# Swaps in a minibinder against a Nitrospirota protein

The target is a surface-adhesin protein E-like domain-containing protein from Nitrospirota.

Target sequence: MPVVLRPSRLVPSPSSVTDNRGSFFTLSLACVYGYWSLITLLFLSTVPAYAEWVAVEKDYLSPGRQTVYVEPDTIRREGNLVTLWQLIDFKWMQGNQGMGRLGFGPERFFSTKTHKQFDCEEKRLRLLAFTEYSQHMGTGISANGYVDKDHWLPVEPESISQALWEIACGKE

Starting minibinder: GIEPSTVDITVNDKTHTLPVTFQPDDDDTLVVAVKLVGVSEADREKAKEEAMRKIQEMRKGEKRRLIFRFFRG

Predicted starting complex, target first:
């Protein structure tokens, strides 16, 4: 099943370059066209890297109350090891106001980001980082979790990690 | 759901009983919240390490990956 791509964000920065055509028209026109070309080239050269989250859709996933995203532009391969970022965006607020009894735990979050490293030959993964976000799509106030980077576990069939393993290791 | 529990740790010859909760994040990840009750600032990092070690031992055989969040007592 191919992954459906949906760009999530683009920040255009239109130039306010002059378009004068008066007596300096011949010099100004050449400067304006050259300036526009240079501005366009600068935009292509200096456009900030924005995270583009692509929804992960697999027949065996039951998304329920959450949507899973991957950030393809940050996938990195070193031999059989591949790293990627997972984002989970929840439809409803998550978190625990301390379970009433204990008064601790996350108060609220709407999304999480997880940095995962896959072993494409052994079909297993470990976690490298985890962050909760107070707003949707990895925005707002963040809170980091601790992960055991030494703990490799097999990729479970028909799981979110299976879908991401297929992207990282299978038909990219 | 959220599942409450406790863990006992010893840091610098002091024993602490820490409240713990477990909450799924996704279908293969489990968030473990730990409240560092009675743990001094000087002992906090050792307590976090010991709590993680003890909880991983308690959950030996757990198929989900553990993620730890620590909170002040």
């Amino acid at each position: 099943m191919p992954v459906v791509l949906r760009p999530s964000r683009l920040v255009p920065s239109p130039s306010s370059v002059t378009d004068n055509r008066g007596s300096f028209f011949t010099l100004s026109l050449a400067c304006v066209y050259g300036y526009w070309s240079l501005i366009t080239l600068l935009f292509l050269s200096t456009v900030p890297a924005y995270a583009e989250w692509v929804a992960v859709e697999k027949d065996y996933l039951s998304p329920g109350r959450q949507t899973v995203y991957v950030e393809p532009d940050t996938i990195r391969r070193e031999g059989n090891l591949v790293t990627l970022w997972q984002l989970i965006d929840f439809k409803w607020m998550q978190g625990n106001q301390g379970m009433g009894r204990l008064g601790f735990g996350p108060e609220r979050f709407f999304s999480t980001k997880t940095h995962k490293q896959f072993d494409c030959e052994e079909k297993r993964l470990r976690l490298l980082a985890f962050t909760e976000y107070s707003q949707h799509m990895g925005t707002g106030i963040s809170a980091n979790g601790y992960v055991d980077k030494d703990h490799w576990l097999p990729v479970e069939p028909e799981s979110i990690s299976q879908a991401l393993w297929e992207i990282a290791c299978g038909k990219e | 759901g959220i599942e409450p529990s406790t863990v006992d740790i010893t840091v610098n010859d002091k024993t602490h009983t820490l409240p713990v909760t477990f909450q799924p994040d996704d279908d293969d990840t489990l968030v473990v919240a730990v409240k560092l009750v009675g743990v001094s600032e000087a002992d906090r990092e050792k307590a976090k390490e010991e709590a993680m070690r003890k909880i991983q031992e308690m959950r030996k055989g757990e198929k989900r990956r553990l993620i730890f969040r620590f909170f002040r007592g």

All structures and binding outcomes here are computed predictions, not measurements.

## 1. I67N

Problem: Binder Ile67, on strand 4, rests against target Leu127, Phe130, Gly145 and Val147. Tell me if I67N compromises predicted binding relative to the reference, meaning the best design so far (for now, the starting sequence).

Solution: Yes, severely. The mutant cannot be placed reliably on the target, probably because a polar amide is a poor match for this greasy patch. Ile67 stays.

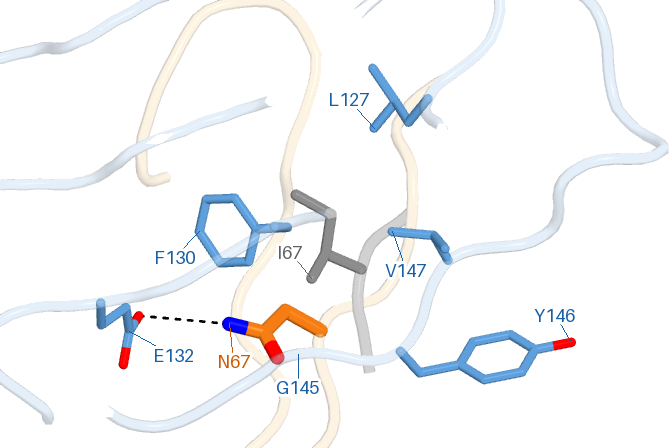
I67N near target Leu127, Phe130 and Val147, with the old side chain gray, the new one orange and target residues blue. Only one of the repeated predictions is pictured each time, with dashes for its possible hydrogen bonds; the text follows the consensus of the predictions, so the two can differ.

## 2. R69Q

Problem: Binder Arg69, on strand 4, forms a salt bridge with target Glu132, hydrogen-bonds to the Asn144 backbone and touches Gly145. Does R69Q improve predicted recognition of the target?

Solution: No, predicted recognition worsens greatly, and no dependable binding arrangement emerges. Glutamine is shorter and uncharged, so it likely cannot reproduce arginine's contacts. The reference stands.

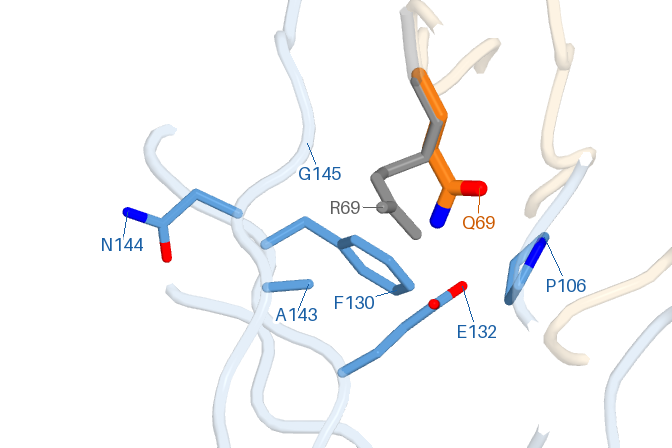
R69Q overlaid on the reference pose, near target Glu132, Asn144 and Gly145.

## 3. R65W/I67M/R69W

Problem: Binder Arg65 lies against target Leu125, Leu127 and Leu153 and hydrogen-bonds to the backbone of Leu153 and Pro154. Its strand 4 neighbors Ile67 and Arg69 meet the target's Phe130 patch and Glu132. Label R65W/I67M/R69W as a predicted gain, loss or neutral change.

Solution: A large predicted loss, so the swaps are dropped. The modelled complex is too uncertain to read. Added bulk and the removal of positive charge may both matter, but no single swap can be blamed.

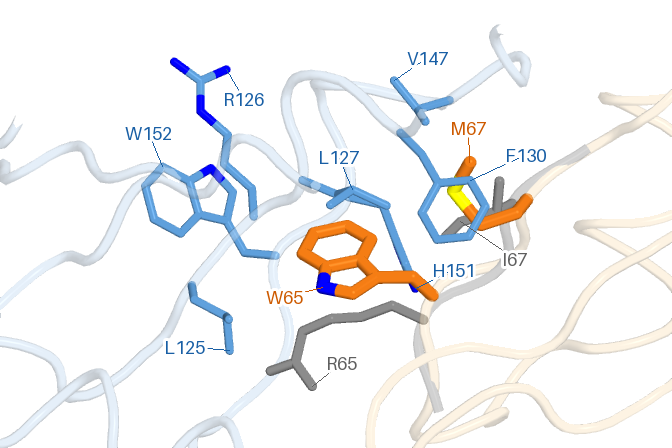
R65W/I67M near target Leu125, Leu127, Phe130 and Val147.

## 4. D28Y

Problem: Asp28, in a binder loop, hydrogen-bonds to target Ser161. Going by the predictions, is D28Y something I'd regret ordering?

Solution: Probably; predicted binding gets far worse, with no trustworthy placement of the binder. An aromatic ring may not fit where the small acid meets the target. Asp28 stays.

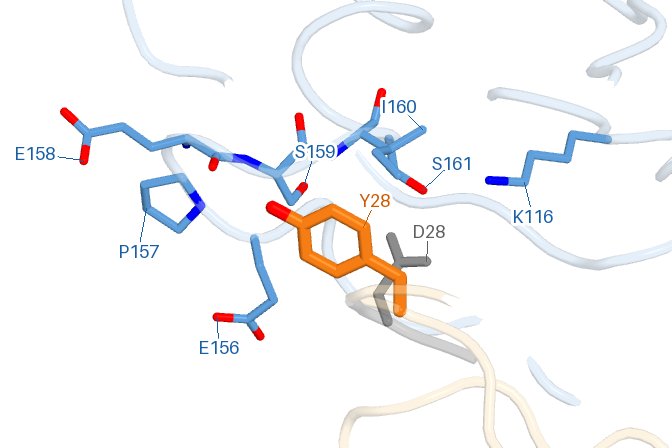
D28Y overlaid on the reference pose, near target Lys116, Ile160 and Ser161.

## 5. I2L

Problem: Ile2, in the binder's N-terminal loop, touches target Asn96. Which direction does predicted binding move with I2L?

Solution: Nowhere; the prediction stays about flat, and the reference is retained. Leu2 touches target Gln97 instead, while binder Pro19, Lys35 and Phe71 lose contacts around target Phe104. These contacts seem to contribute little.

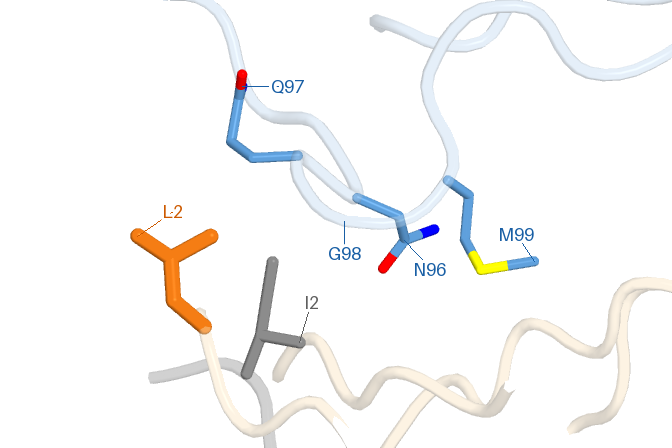
I2L near target Asn96 and Gln97.

## 6. K35Y

Problem: Binder Lys35, on strand 3, leans on target Phe104 and hydrogen-bonds to the Leu102 backbone. Tell me if K35Y compromises predicted binding.

Solution: Yes, predicted binding weakens, so Lys35 stays. Tyr35 touches target Met99 and Phe104 and hydrogen-bonds to Glu107, but the backbone bond disappears, as does binder Ala33's contact with target Phe104. The rigid ring may unsettle nearby packing more than its new contacts repay.

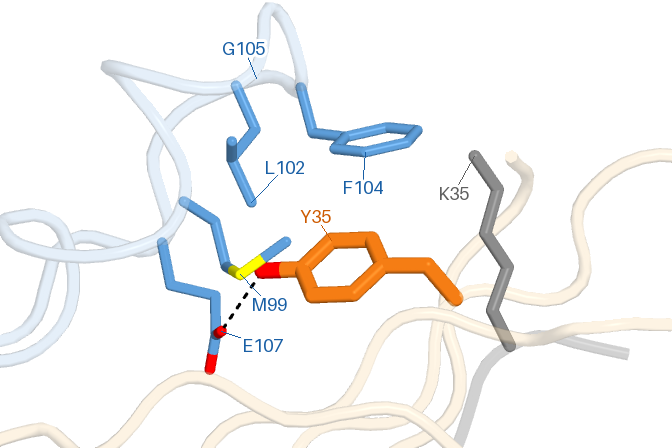
K35Y near target Met99, Leu102, Phe104 and Glu107.

## 7. Q56R

Problem: Gln56, on the binder's helix, hydrogen-bonds to target Asp148. Does Q56R confer better predicted recognition?

Solution: Yes, predicted recognition improves, and this mutant becomes the reference. Arg56 only grazes target Asp148, so direct contacts do not explain the gain. Longer-range attraction between opposite charges is one possibility.

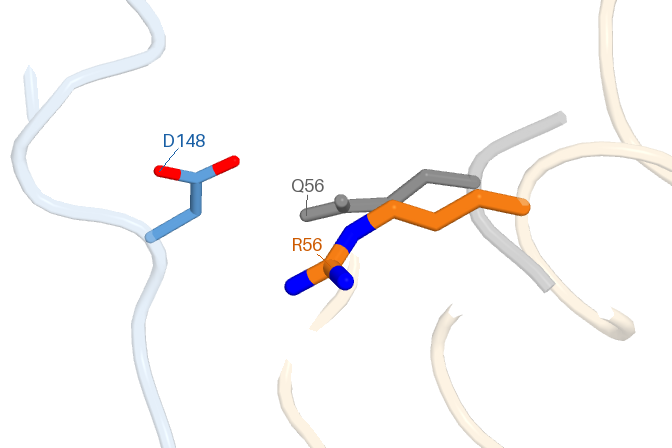
Q56R near target Asp148.

## 8. V31R

Problem: Binder Val31, on strand 3, sits against target Phe130. Label V31R as gain, loss or neutral for predicted binding.

Solution: A predicted gain, and V31R joins Q56R in the reference. Arg31 lies against target Phe109 and forms salt bridges with Glu107 and Glu132. A longer side chain with a polar tip may suit this mixed surface better than valine, though the gain need not come from the charge.

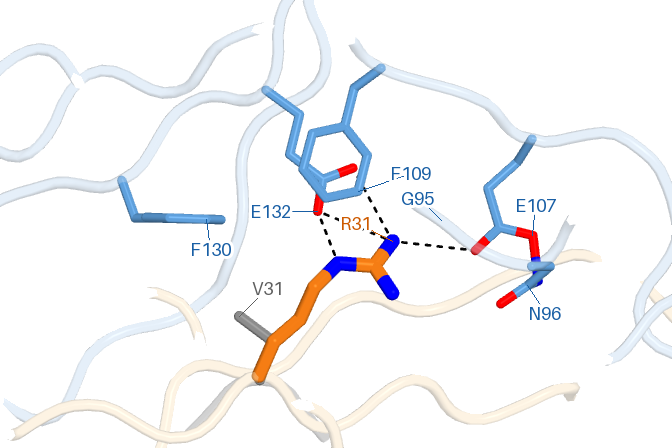
V31R near target Glu107, Phe109, Phe130 and Glu132.

## 9. R65S

Problem: In the reference, binder Arg65 spans target Leu125, Leu127 and Leu153, hydrogen-bonding to the backbone of Leu125 and Leu153. Would the predictions make me regret ordering R65S?

Solution: Probably; predicted binding gets worse, and the reference is unchanged. Ser65 reaches only target Leu127. Losing arginine's long reach, with its packing and backbone bonds, is the likely cost.

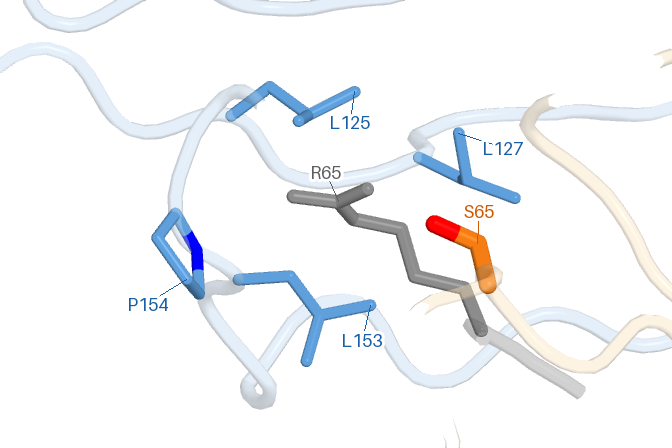
R65S near target Leu125, Leu127 and Leu153.

## 10. F71K

Problem: Binder Phe71, on strand 4, currently rests on target Glu107. Which way does predicted binding move with F71K?

Solution: Downward in the prediction, so Phe71 stays. Lys71 touches target Phe104 and forms a salt bridge with Glu107, so the contacts alone do not explain the drop. Perhaps a flexible ion pair, competing with water, offers less than the ring does.

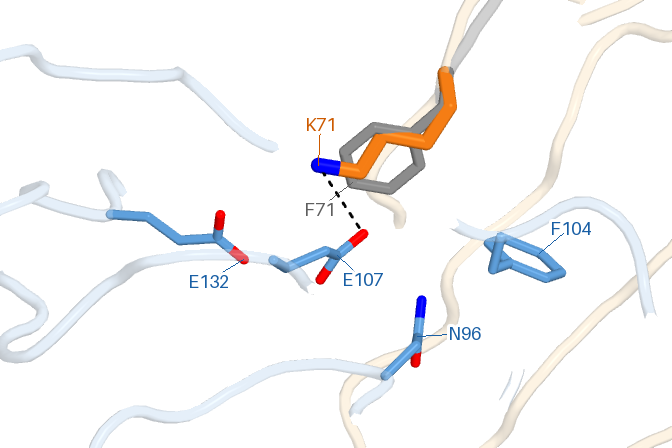
F71K near target Phe104 and Glu107.

## 11. I67V

Problem: Binder Ile67 now contacts target Leu127, Phe130 and Val147. Tell me if I67V compromises predicted binding.

Solution: No, predicted binding is about the same, and the reference stands. Val67 gives up target Leu127 but keeps Phe130 and Val147, while binder Asp28 gains a salt bridge with target Lys116. A slightly smaller branched hydrocarbon appears sufficient here.

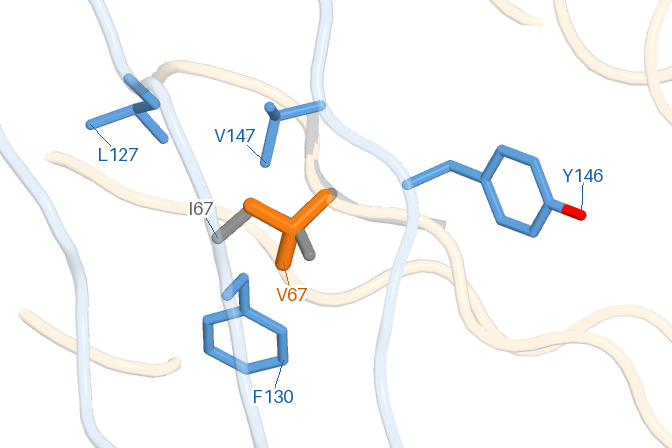
I67V near target Leu127, Phe130 and Val147.

## 12. D25I/R65S/I67V

Problem: Binder Asp25, on strand 2, hydrogen-bonds to target Thr112 and touches Phe130. Binder Arg65 and Ile67 cover the target's leucine cluster and Phe130 patch. Does D25I/R65S/I67V improve predicted recognition?

Solution: Yes, predicted recognition improves, and all three swaps enter the reference. Ile25 nestles among target Phe90, Phe109 and Phe130. Ser65 touches target Leu127, and Val67 meets target Phe130, Gly145 and Val147. Binder Asp28 adds contacts with target Lys116 and Leu153, and binder Thr29 with target Leu127.

Since R65S alone ranks worse and I67V alone is neutral, placing a hydrocarbon among the aromatic rings is a plausible explanation. However, D25I is not tested alone, so the gain belongs to the combination.

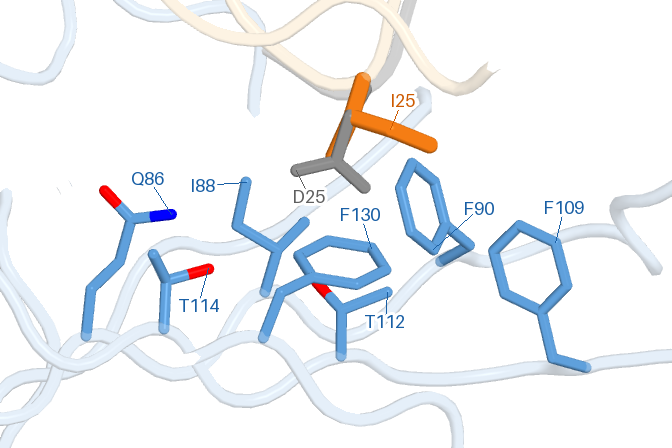
D25I near target Phe90, Phe109, Thr112 and Phe130.

## 13. D27A

Problem: Binder Asp27, in a loop, touches target Ser159. Label D27A as a predicted gain, loss or neutral swap.

Solution: Neutral in the prediction, so Asp27 stays. Ala27 only brushes target Ser159 and Ser161, and binder Lys48 loses its hydrogen bond to target Tyr146. The acid at position 27 seems dispensable.

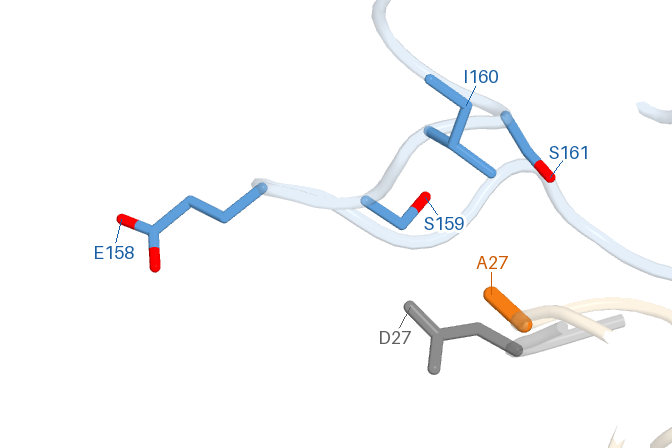
D27A near target Ser159, Ile160 and Ser161.

## 14. V67W

Problem: Binder Val67 fits against target Phe130, Gly145 and Val147. Is V67W an order I'd regret, judging by predicted binding?

Solution: Probably; predicted binding falls steeply, and no credible complex emerges. Tryptophan is hydrophobic but likely too large. Together with I67N and I67V, this suggests that both size and nonpolar character matter. Val67 stays.

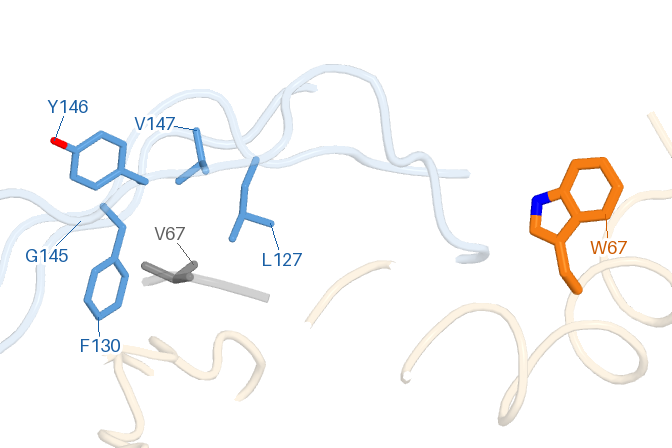
V67W overlaid on the reference pose, near target Phe130, Gly145 and Val147.

## 15. I2Y/T21S/S65N

Problem: Binder Ile2 skims target Gly95, Asn96 and Gln97. Binder Thr21, on strand 2, touches target Met99, and binder Ser65 touches target Leu127. Which direction does predicted binding move with I2Y/T21S/S65N?

Solution: Predicted binding moves downward, and the reference holds. Tyr2 meets target Gln97 and Gly98, Ser21 keeps target Met99, and Asn65 adds target Leu153. Meanwhile, binder Asp28 loses target Leu153, and binder Thr29 loses target Leu127 and Phe130. That lost packing may explain the decline, but the swaps' effects cannot be separated.

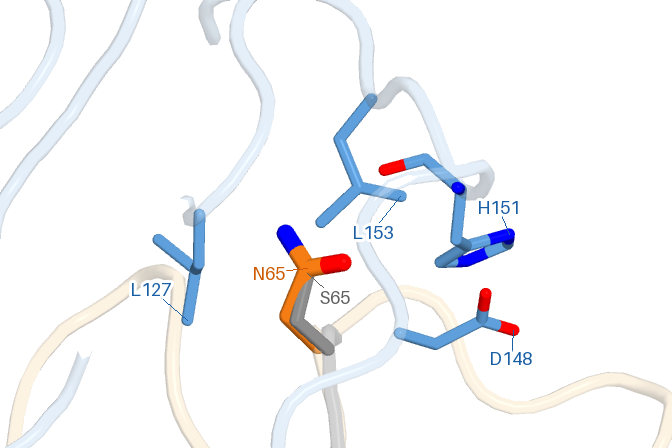
S65N near target Leu127 and Leu153.

## 16. R69E

Problem: Binder Arg69 still pairs with target Glu132, bonds to the Asn144 backbone and touches Gly145. Tell me if R69E compromises predicted binding.

Solution: Yes, predicted binding is compromised, so Arg69 stays. Glu69 sits close to the like-charged target Glu132, the binder shifts, and its Asp26 loses bonds to target Gln86 and Lys116. Losing arginine's contacts is the likely problem. Repulsion cannot be the whole explanation, since uncharged glutamine also fares badly.

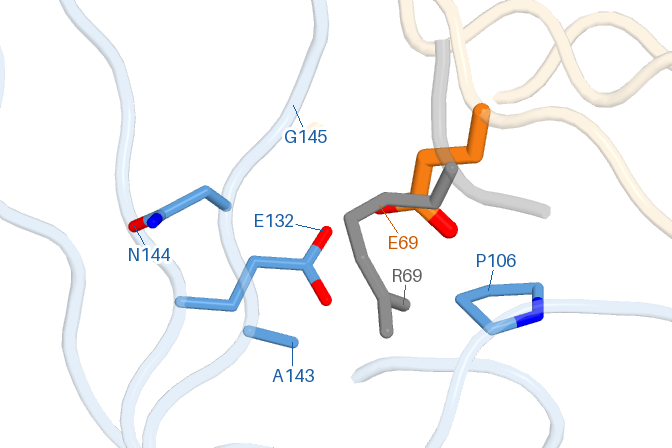
R69E near target Glu132, Asn144 and Gly145.

## 17. I2T/E45Y/F68I

Problem: Binder Ile2 lightly touches the target loop around Asn96. Glu45, on the binder's helix, grazes target Tyr146, to which binder Phe68, on strand 4, makes a backbone-to-backbone hydrogen bond. Does I2T/E45Y/F68I improve predicted recognition?

Solution: No; predicted recognition is essentially unaffected, and the reference is kept. Thr2 just reaches target Gly98, Tyr45 makes no lasting contact, and Ile68 preserves the bond to target Tyr146. The swaps are probably tolerated because two are peripheral and the third position binds through its backbone.

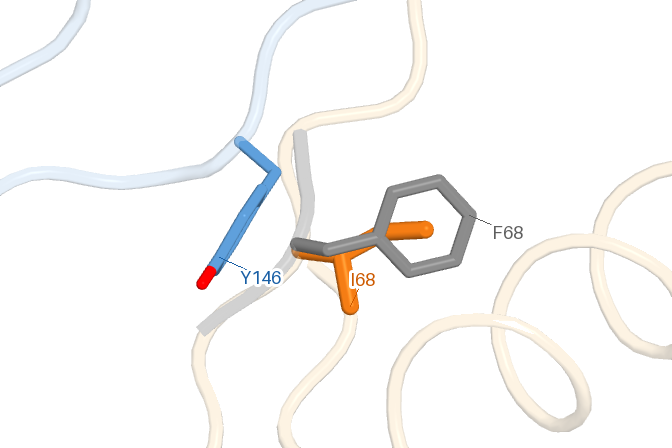
F68I near target Tyr146.

## 18. R31E

Problem: Binder Arg31 lies against target Phe109 and forms a salt bridge with Glu132. Label R31E as gain, loss or neutral for predicted binding.

Solution: Predicted to be neutral, so Arg31 stays. Glu31 sits near the negative charge of target Glu132, and binder Arg69 loses contact with target Gly145. These contacts do not explain the tolerance, which suggests that V31R's benefit owes more to length or polarity than to positive charge.

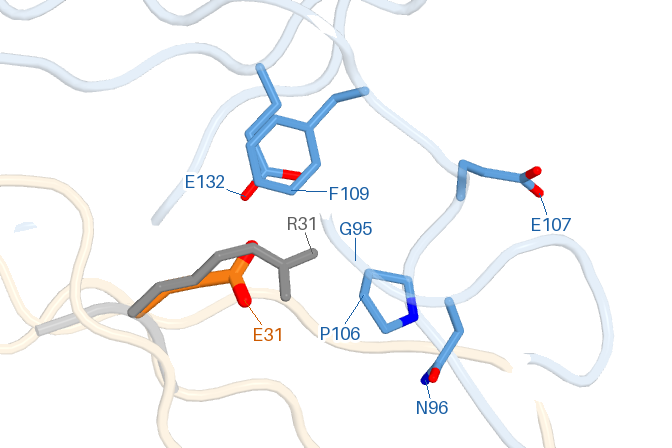
R31E near target Glu107, Phe109 and Glu132.

## The best design and what the target favors

The best design is mutant 12, which carries D25I/V31R/Q56R/R65S/I67V relative to the start. It is predicted to bind far better than the starting minibinder, and its interface is modelled with confidence.

Final sequence: GIEPSTVDITVNDKTHTLPVTFQPIDDDTLRVAVKLVGVSEADREKAKEEAMRKIREMRKGEKRSLVFRFFRG

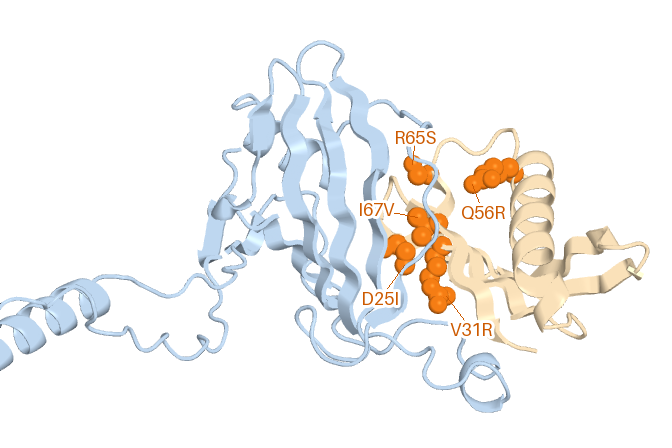
The whole final complex, with the target pale blue, the binder pale orange and side chains that differ from the start as orange spheres.

The predictions favor a binder whose strand 4 meets the target backbone at Tyr146 through position 68, where phenylalanine or isoleucine serves. Its neighbors are more demanding. Position 67 needs a compact hydrophobic side chain, valine or isoleucine, against target Phe130 and Val147. Position 69 does best with arginine, reaching target Glu132 and the Asn144 backbone.

Elsewhere, the favored combination puts binder Ile25 among target Phe90, Phe109 and Phe130, with binder Asp26 and Asp28 paired to target Lys116. The predictions also prefer arginine at 56, lysine at 35, phenylalanine at 71 and a long polar side chain of either charge at 31. Serine at 65 is costly alone but acceptable within D25I/R65S/I67V. Positions 2, 27 and 45 appear to allow more freedom.

The predictions argue against a polar or very bulky residue at 67, replacing the arginine at 69, and tyrosine at 28 or 35. They also caution against choosing a swap only for its modelled salt bridge, which need not improve predicted binding to this target.